Engineer: The target is a DUF5678 domain-containing protein, possibly just one domain of it: MDAVPAVNKERLVAQGEALYQQRLKSQLDPTYHGQIVAIEVESGDYFIGKSVTEAARKAREKYPEKVFYFVKIGFPAVHVRR

The starting binder is a 120-residue nanobody: EVQLVESGGGLVQPGGSLRLSCAASGFTVRNYFIAWFRQAPGKEREFVAESFNGAYTSYGASVVGRFTMSRDDSKNTVYLQMNSLRAEDTAVYYCAAQSPLSRSRRYDYWGQGTLVTVSS

Structure prediction before any mutation:
């Protein structure tokens, strides 16, 4: 009784933003303010880089076939990349 | 204690309408993914609809354009408005909830279901 719907951009954005706001923001801001976090929403794992490219590279090393939600720490910007 | 209680099911004629309710306790519906599933006899459970925080809503292909989700935060209740009902919509309808912090692709909580019968 169990499966969430197939991955779509809107659901990934909603889940990633909730993960950031409810769990990660208090852990990462202000220490990493202005840096980028890539969030893998199914595992809850995250990866920090000074740029989207750096965070994405780290994330893809562990999850080469996953899609990630990107947040600039301390800012409301929303990004989805593979 | 977390509970989801569905209500509003019943017998309705083809082309008719029905509104289901999912009343939640033990958590705030605004903060959870709330979904509707249905299961007809002898068939696998089918995704019907899901919403989160008013900003995200998704519908299964078989119901898009006919079913609409809405929410009443003051009653901690989510609704499924079902219009243009067809015999194929006959099923037990279940409400389910998932925390956005969940580490699985499964819903955390399920109601017991409410029966909708669409028949002439």
């Amino acid at each position: 009784m169990d499966a969430v719907p197939a991955v779509n951009k809107e659901r990934l954005v909603a889940q990633g933003e909730a993960l950031y706001q409810q769990r990660l923001k208090s852990q990462l801001d202000p220490t990493y303010h202005g840096q980028i976090v890539a969030i893998e929403v199914e595992s809850g794992d995250y990866f920090i880089g000074k740029s989207v490219t750096e965070a994405a590279r780290k994330a893809r090393e562990k999850y080469p076939e996953k899609v990630f939600y990107f947040v600039k720490i301390g800012f409301p910007a929303v990004h989805v990349r593979r | 204690e977390v509970q989801l209680v569905e209500s509003g099911g019943g017998l309705v004629q083809p082309g008719g309408s029905l509104r289901l309710s999912c009343a939640a306790s033990g958590f705030t519906v605004r903060n959870y993914f709330i979904a509707w599933f249905r299961q007809a006899p002898g068939k696998e459970r089918e995704f019907v609809a899901e919403s989160f925080n008013g900003a995200y809503t998704s519908y299964g292909a078989s119901v898009v354009g006919r079913f609409t989700m809405s929410r009443d935060d003051s009653k901690n209740t989510v609704y499924l408005q079902m219009n243009s009902l067809r015999a194929e919509d006959t099923a037990v309808y279940y409400c389910a909830a998932q925390s956005p912090l969940s580490r699985s692709r499964r819903y955390d909580y399920w109601g017991q279901g409410t029966l909708v019968t669409v028949s002439s």

How does it sit on the target?

Analyst: Every structure and binding outcome here is a computational prediction, with nothing measured. Numbering is sequential along each chain and follows no antibody scheme.

The binder's Phe33, Phe52, Tyr56, Pro100 and Leu101 cover a helical stretch of the target from Glu10 to Leu19, and its Glu50 forms a salt bridge with target Arg11. Binder Phe47, Arg105, Tyr107 and Trp110 lie against the target's N-terminal loop.

Engineer: What happens on changing the binder's glutamine 98 to lysine, in CDR3?

Analyst: The calculation disfavors it. Gln98 hydrogen bonds to target Arg11, whereas lysine only grazes target Gln15. Replacing a neutral partner of arginine with a positive side chain probably suits this spot poorly.

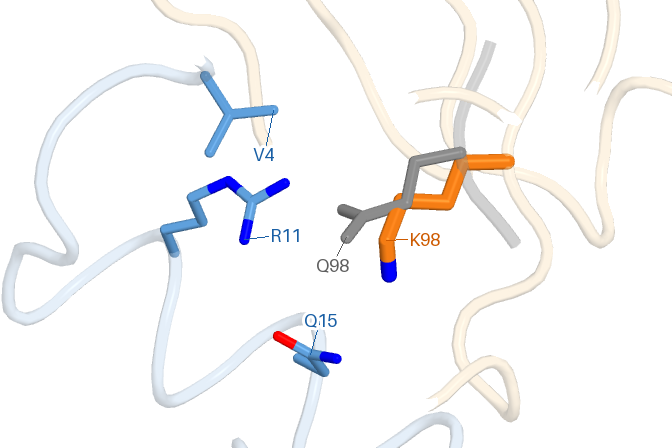
Glutamine 98 to lysine, with the old side chain gray, the new one orange, and target Val4, Arg11 and Gln15 blue. The close-ups each come from a single predicted structure, whose polar contacts are dashed; only those that persist from model to model count as bonds in the text.

Engineer: And phenylalanine 52 to isoleucine, in CDR2?

Analyst: By the model, that candidate is less likely to bind. The ring rests on target Ala14 and Ala18, while isoleucine meets target Glu10 and Arg11 instead. CDR3 gains some contacts, but its Pro100 loses a backbone hydrogen bond to target Gln15. A side chain branched so near the backbone may fit the helix awkwardly.

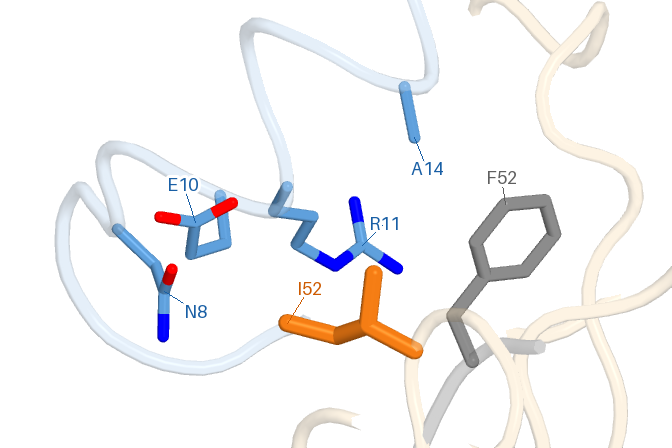
Phenylalanine 52 to isoleucine near target Glu10, Arg11 and Ala14, with the old binder laid onto the new pose.

Engineer: What about arginine 106 to tyrosine, in CDR3?

Analyst: It is strongly disfavored. Arg106 only brushes target Asp2 and Val4, yet with tyrosine the model cannot place the binder reliably. Positive charge near that aspartate may matter, but such light contacts do not explain so large an effect.

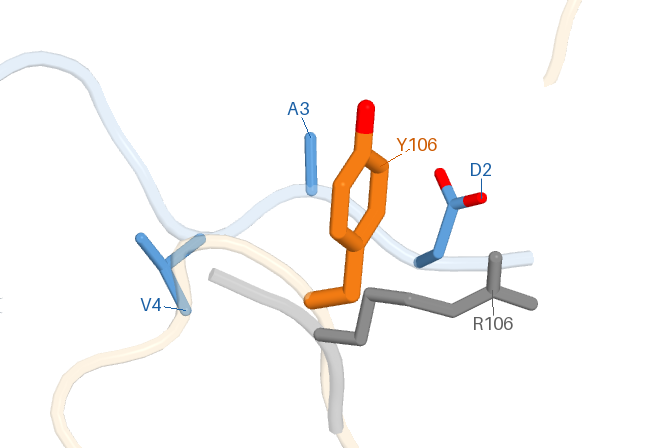
Arginine 106 to tyrosine near target Asp2, Ala3 and Val4, with the variant laid onto the earlier pose.

Engineer: How does leucine 101 to methionine fare, in the same loop?

Analyst: It is about as likely to bind, by the model, so the starting design stays. Leucine touches target Leu19, and methionine extends to target Gln22 and Arg23 as well, while binder Trp110 leaves target Met1. The wider reach brings no net gain.

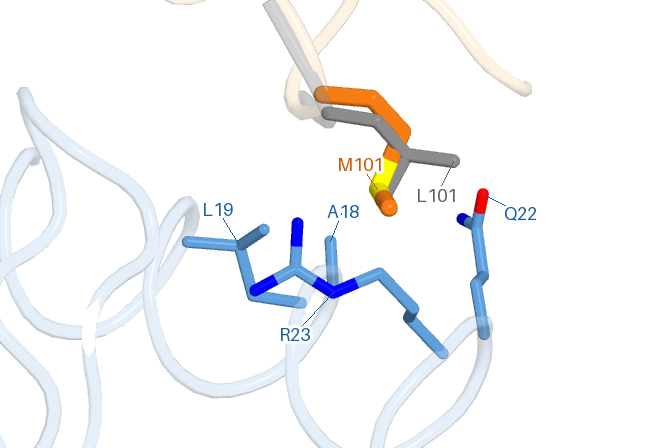
Leucine 101 to methionine beside target Leu19, Gln22 and Arg23.

Engineer: And phenylalanine 52 to leucine?

Analyst: The calculation favors it, making this the best design so far. Leucine keeps the contact with target Ala14 and gives up Ala18. Binder Asn31 now reaches target Gln22, although other contacts go, including the hydrogen bond from binder Gln98 to target Arg11. Leucine is smaller than phenylalanine and branches farther out than isoleucine, which may let the binder settle better against the helix.

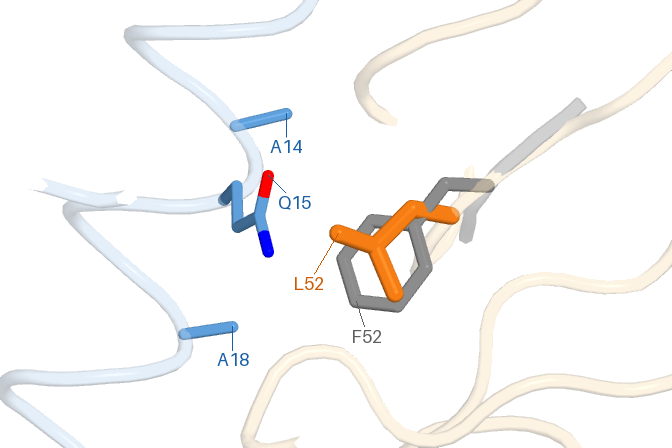
Phenylalanine 52 to leucine beside target Ala14, Gln15 and Ala18.

Engineer: With Leu52 carried forward, what does arginine 105 to leucine do in CDR3?

Analyst: The model makes that candidate far less likely to bind. Here Arg105 forms a salt bridge with target Glu42, and leucine offers only a nonpolar contact with target Val7. Binder Asn31 and Tyr107 also lose their hold on target Gln22 and Val4, respectively. Losing the charge pair is a plausible cause.

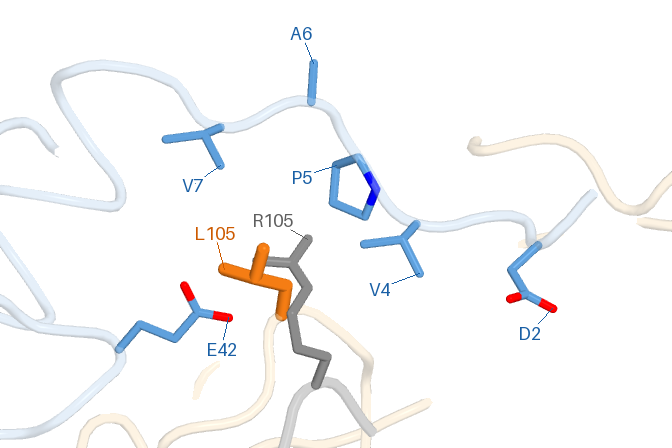
Arginine 105 to leucine among target Val4, Val7 and Glu42.

Engineer: What about phenylalanine 33 to methionine, in CDR1?

Analyst: That mutation is heavily disfavored. Phe33 lies against target Arg11 and Gln15, and the methionine candidate has no dependable predicted arrangement. A flat, rigid ring may support those long side chains in a way a flexible chain cannot.

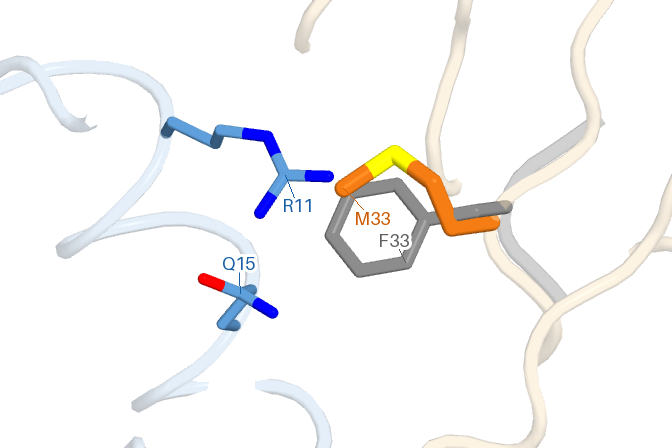
Phenylalanine 33 to methionine beside target Arg11 and Gln15.

Engineer: And leucine 52 to arginine?

Analyst: Binding becomes much less likely, by the model. Leucine sits on target Ala14, while arginine yields no trustworthy placement. A long, charged side chain probably suits that small nonpolar patch badly, especially with target Arg11 nearby.

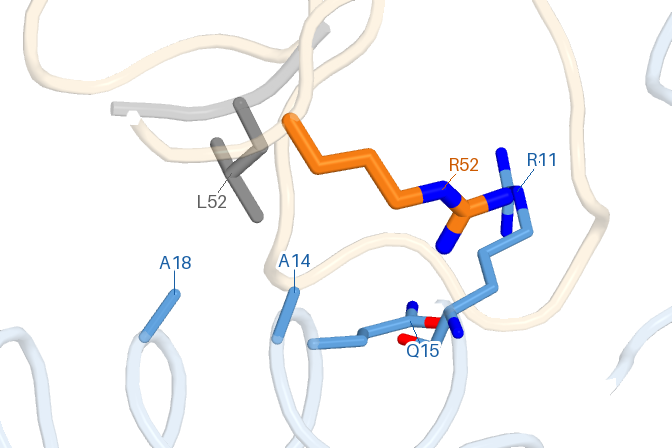
Leucine 52 to arginine near target Arg11, Ala14 and Ala18, with the variant laid onto the earlier pose.

Engineer: How about leucine 101 to phenylalanine?

Analyst: The calculation disfavors it. Leucine now touches target Leu19 and Gln22, and the ring keeps both and adds Arg23. Methionine reaches the same residues without penalty in the starting design, so the ring's bulk or stiffness may be the difficulty.

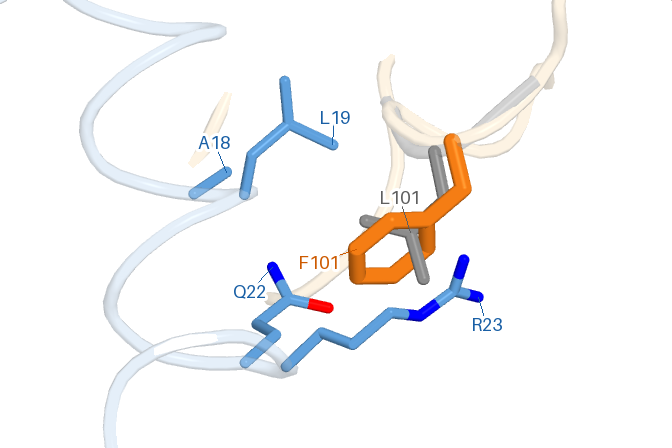
Leucine 101 to phenylalanine beside target Leu19, Gln22 and Arg23.

Engineer: What comes of arginine 103 to glycine, in CDR3?

Analyst: This candidate is more likely to bind, by the model, and becomes the best design so far. Arg103 leans on target Ser43 and hydrogen bonds to its backbone, whereas glycine only skims target Gln15, Val41 and Glu42. The gains appear elsewhere. Binder Phe47 meets target Val4, binder Glu50 trades target Pro5 for Val4, and binder Arg106 meets target Ala3. Removing the side chain may give the loop room or flexibility to seat the target's N-terminal segment better.

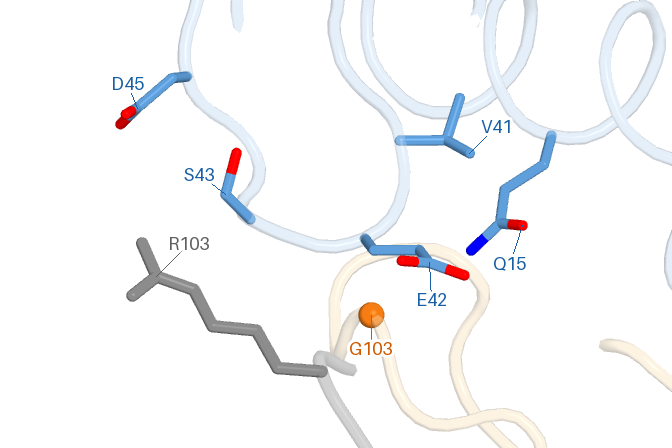
Arginine 103 to glycine near target Gln15, Val41, Glu42 and Ser43.

Engineer: Keeping Leu52 and Gly103, what about proline 100 to glutamine, also in CDR3?

Analyst: The calculation strongly disfavors it. Proline rests on target Ala18 and makes a backbone hydrogen bond to target Gln15. Glutamine does neither and hardly reaches target Arg23, while binder framework residues Phe37 and Arg45 come away from target Asp2. Proline's ring may hold the loop in a useful shape.

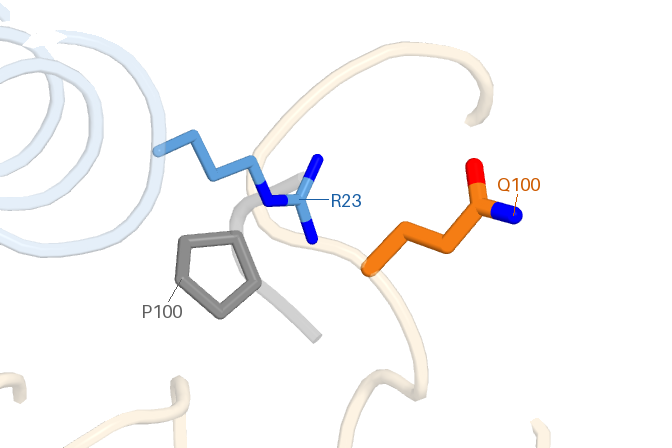
Proline 100 to glutamine near target Arg23, with the old binder laid onto the new pose.

Engineer: And proline 100 to lysine?

Analyst: By the model, it is far less likely to bind. Lysine still touches target Ala18, but the hydrogen bond to target Gln15 goes and the binder shifts. New contacts form with target Glu10, Arg11 and Ala14, while binder Asn31 loses target Gln22. Both replacements forfeit the same backbone bond, which supports a shaping role for proline.

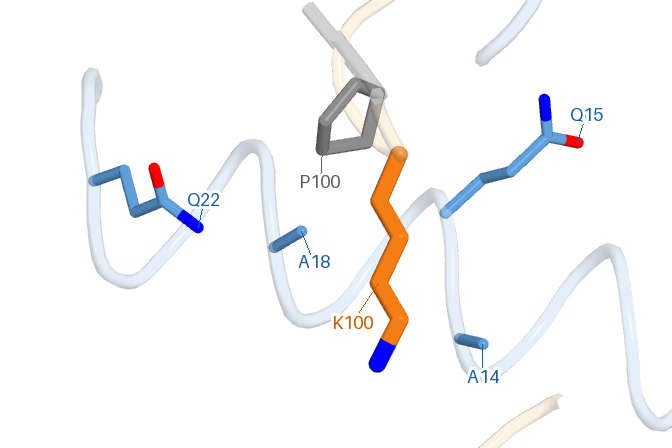
Proline 100 to lysine beside target Ala14, Gln15, Ala18 and Gln22.

Engineer: What does leucine 101 to phenylalanine do with Gly103 present?

Analyst: Here it is sharply disfavored. The ring again adds target Arg23 to the Leu19 and Gln22 contacts. This time binder Arg105 loses its backbone hydrogen bond with target Val4, and binder Arg106 leaves target Ala3. Extra bulk at one point in CDR3 may disturb residues farther along.

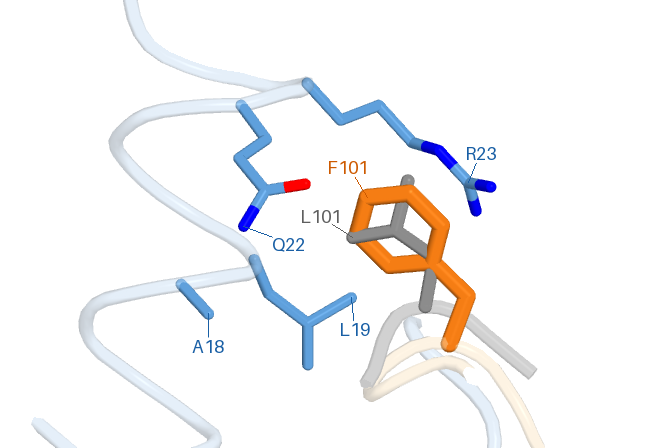
Leucine 101 to phenylalanine near target Ala18, Leu19, Gln22 and Arg23.

Engineer: And arginine 105 to leucine in this background?

Analyst: The calculation has no real preference, so Arg105 stays. Arginine now hydrogen bonds to the backbone of target Val4 and lies along Val4, Ala6 and Val7. Leucine loses the hydrogen bonding but still touches both valines, and nearby contacts rearrange. The large penalty seen earlier comes when arginine pairs with target Glu42. With that salt bridge already absent, nonpolar packing may be enough.

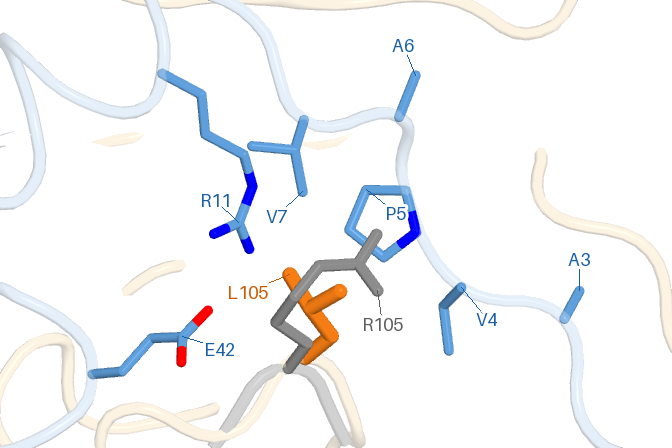
Arginine 105 to leucine among target Val4, Ala6, Val7 and Glu42.

Engineer: What about arginine 106 to phenylalanine?

Analyst: The model finds binding much less likely. Arg106 now touches target Met1 and Ala3 and hydrogen bonds to the Met1 backbone. Phenylalanine's side chain cannot make that bond, and no reliable complex emerges. Since tyrosine behaves similarly, the position may need arginine's charge or flexibility.

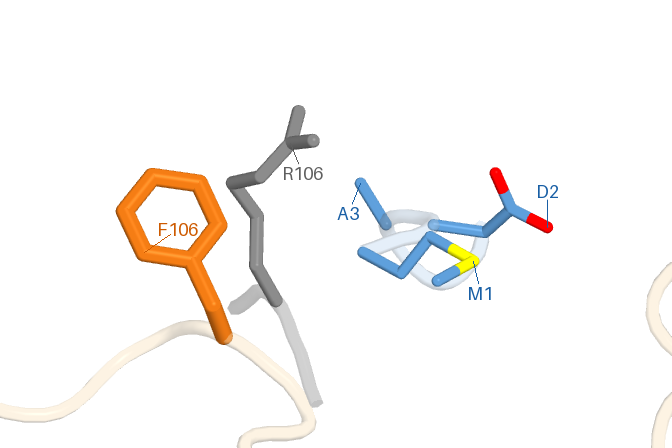
Arginine 106 to phenylalanine near target Met1, Asp2 and Ala3, with the variant laid onto the earlier pose.

Engineer: And tyrosine 56 to histidine, in CDR2?

Analyst: It is disfavored by a wide margin. Tyrosine spans target Glu10, Arg11 and Ala14, whereas histidine keeps only Glu10. Binder Phe33 and Leu52 gain helix contacts, but binder Asn31 loses target Gln22 and binder Phe47 loses target Val4. The smaller, more polar ring probably covers the helix less well.

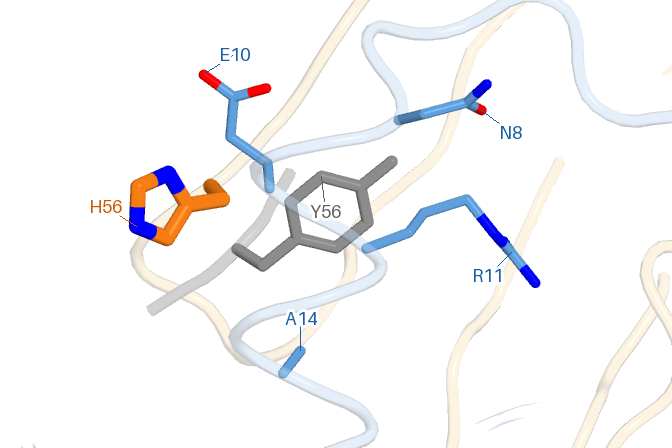
Tyrosine 56 to histidine beside target Glu10, Arg11 and Ala14.

Engineer: Which design comes out best overall?

Analyst: The one carrying phenylalanine 52 to leucine and arginine 103 to glycine: EVQLVESGGGLVQPGGSLRLSCAASGFTVRNYFIAWFRQAPGKEREFVAESLNGAYTSYGASVVGRFTMSRDDSKNTVYLQMNSLRAEDTAVYYCAAQSPLSGSRRYDYWGQGTLVTVSS

By the model, it is far more likely to bind than the starting design, though confidence in its predicted interface is only moderate.

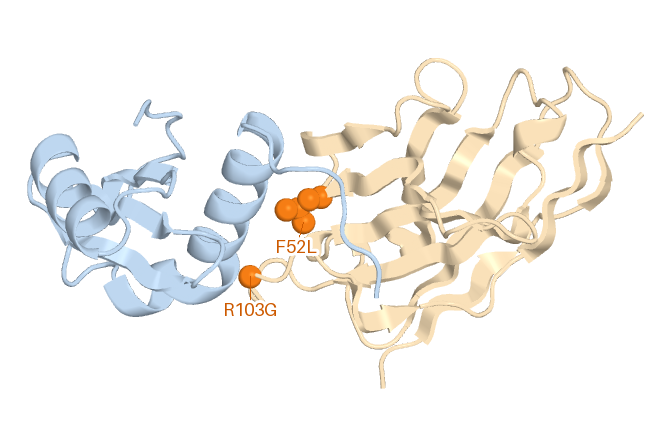
The final complex, with the target pale blue, the binder pale orange, and the changed positions, Leu52 and Gly103, as orange spheres.

Engineer: So what does this target want from a binder?

Analyst: Along the target helix, the predictions favor large aromatic rings at binder positions 33 and 56, around target Arg11, and leucine at 52, against target Ala14. In CDR3 they favor proline at 100, leucine or methionine at 101 against target Leu19, and glycine over arginine at 103.

Along the target's N-terminal loop, they favor arginine at binder position 106. Arginine also serves at 105, where leucine is tolerated only in the Gly103 background. The binder's framework contacts with that loop and its Glu50 salt bridge to target Arg11 belong to the modelled interface too, but no mutation tests them.

The predictions argue against isoleucine or arginine at 52, lysine at 98, phenylalanine at 101 and aromatic rings at 106. They also disfavor methionine at 33, histidine at 56, and glutamine or lysine at 100. Overall, they seem to reward side chains that let the binder meet the helix and the N-terminal loop together, more than extra contacts at any one position.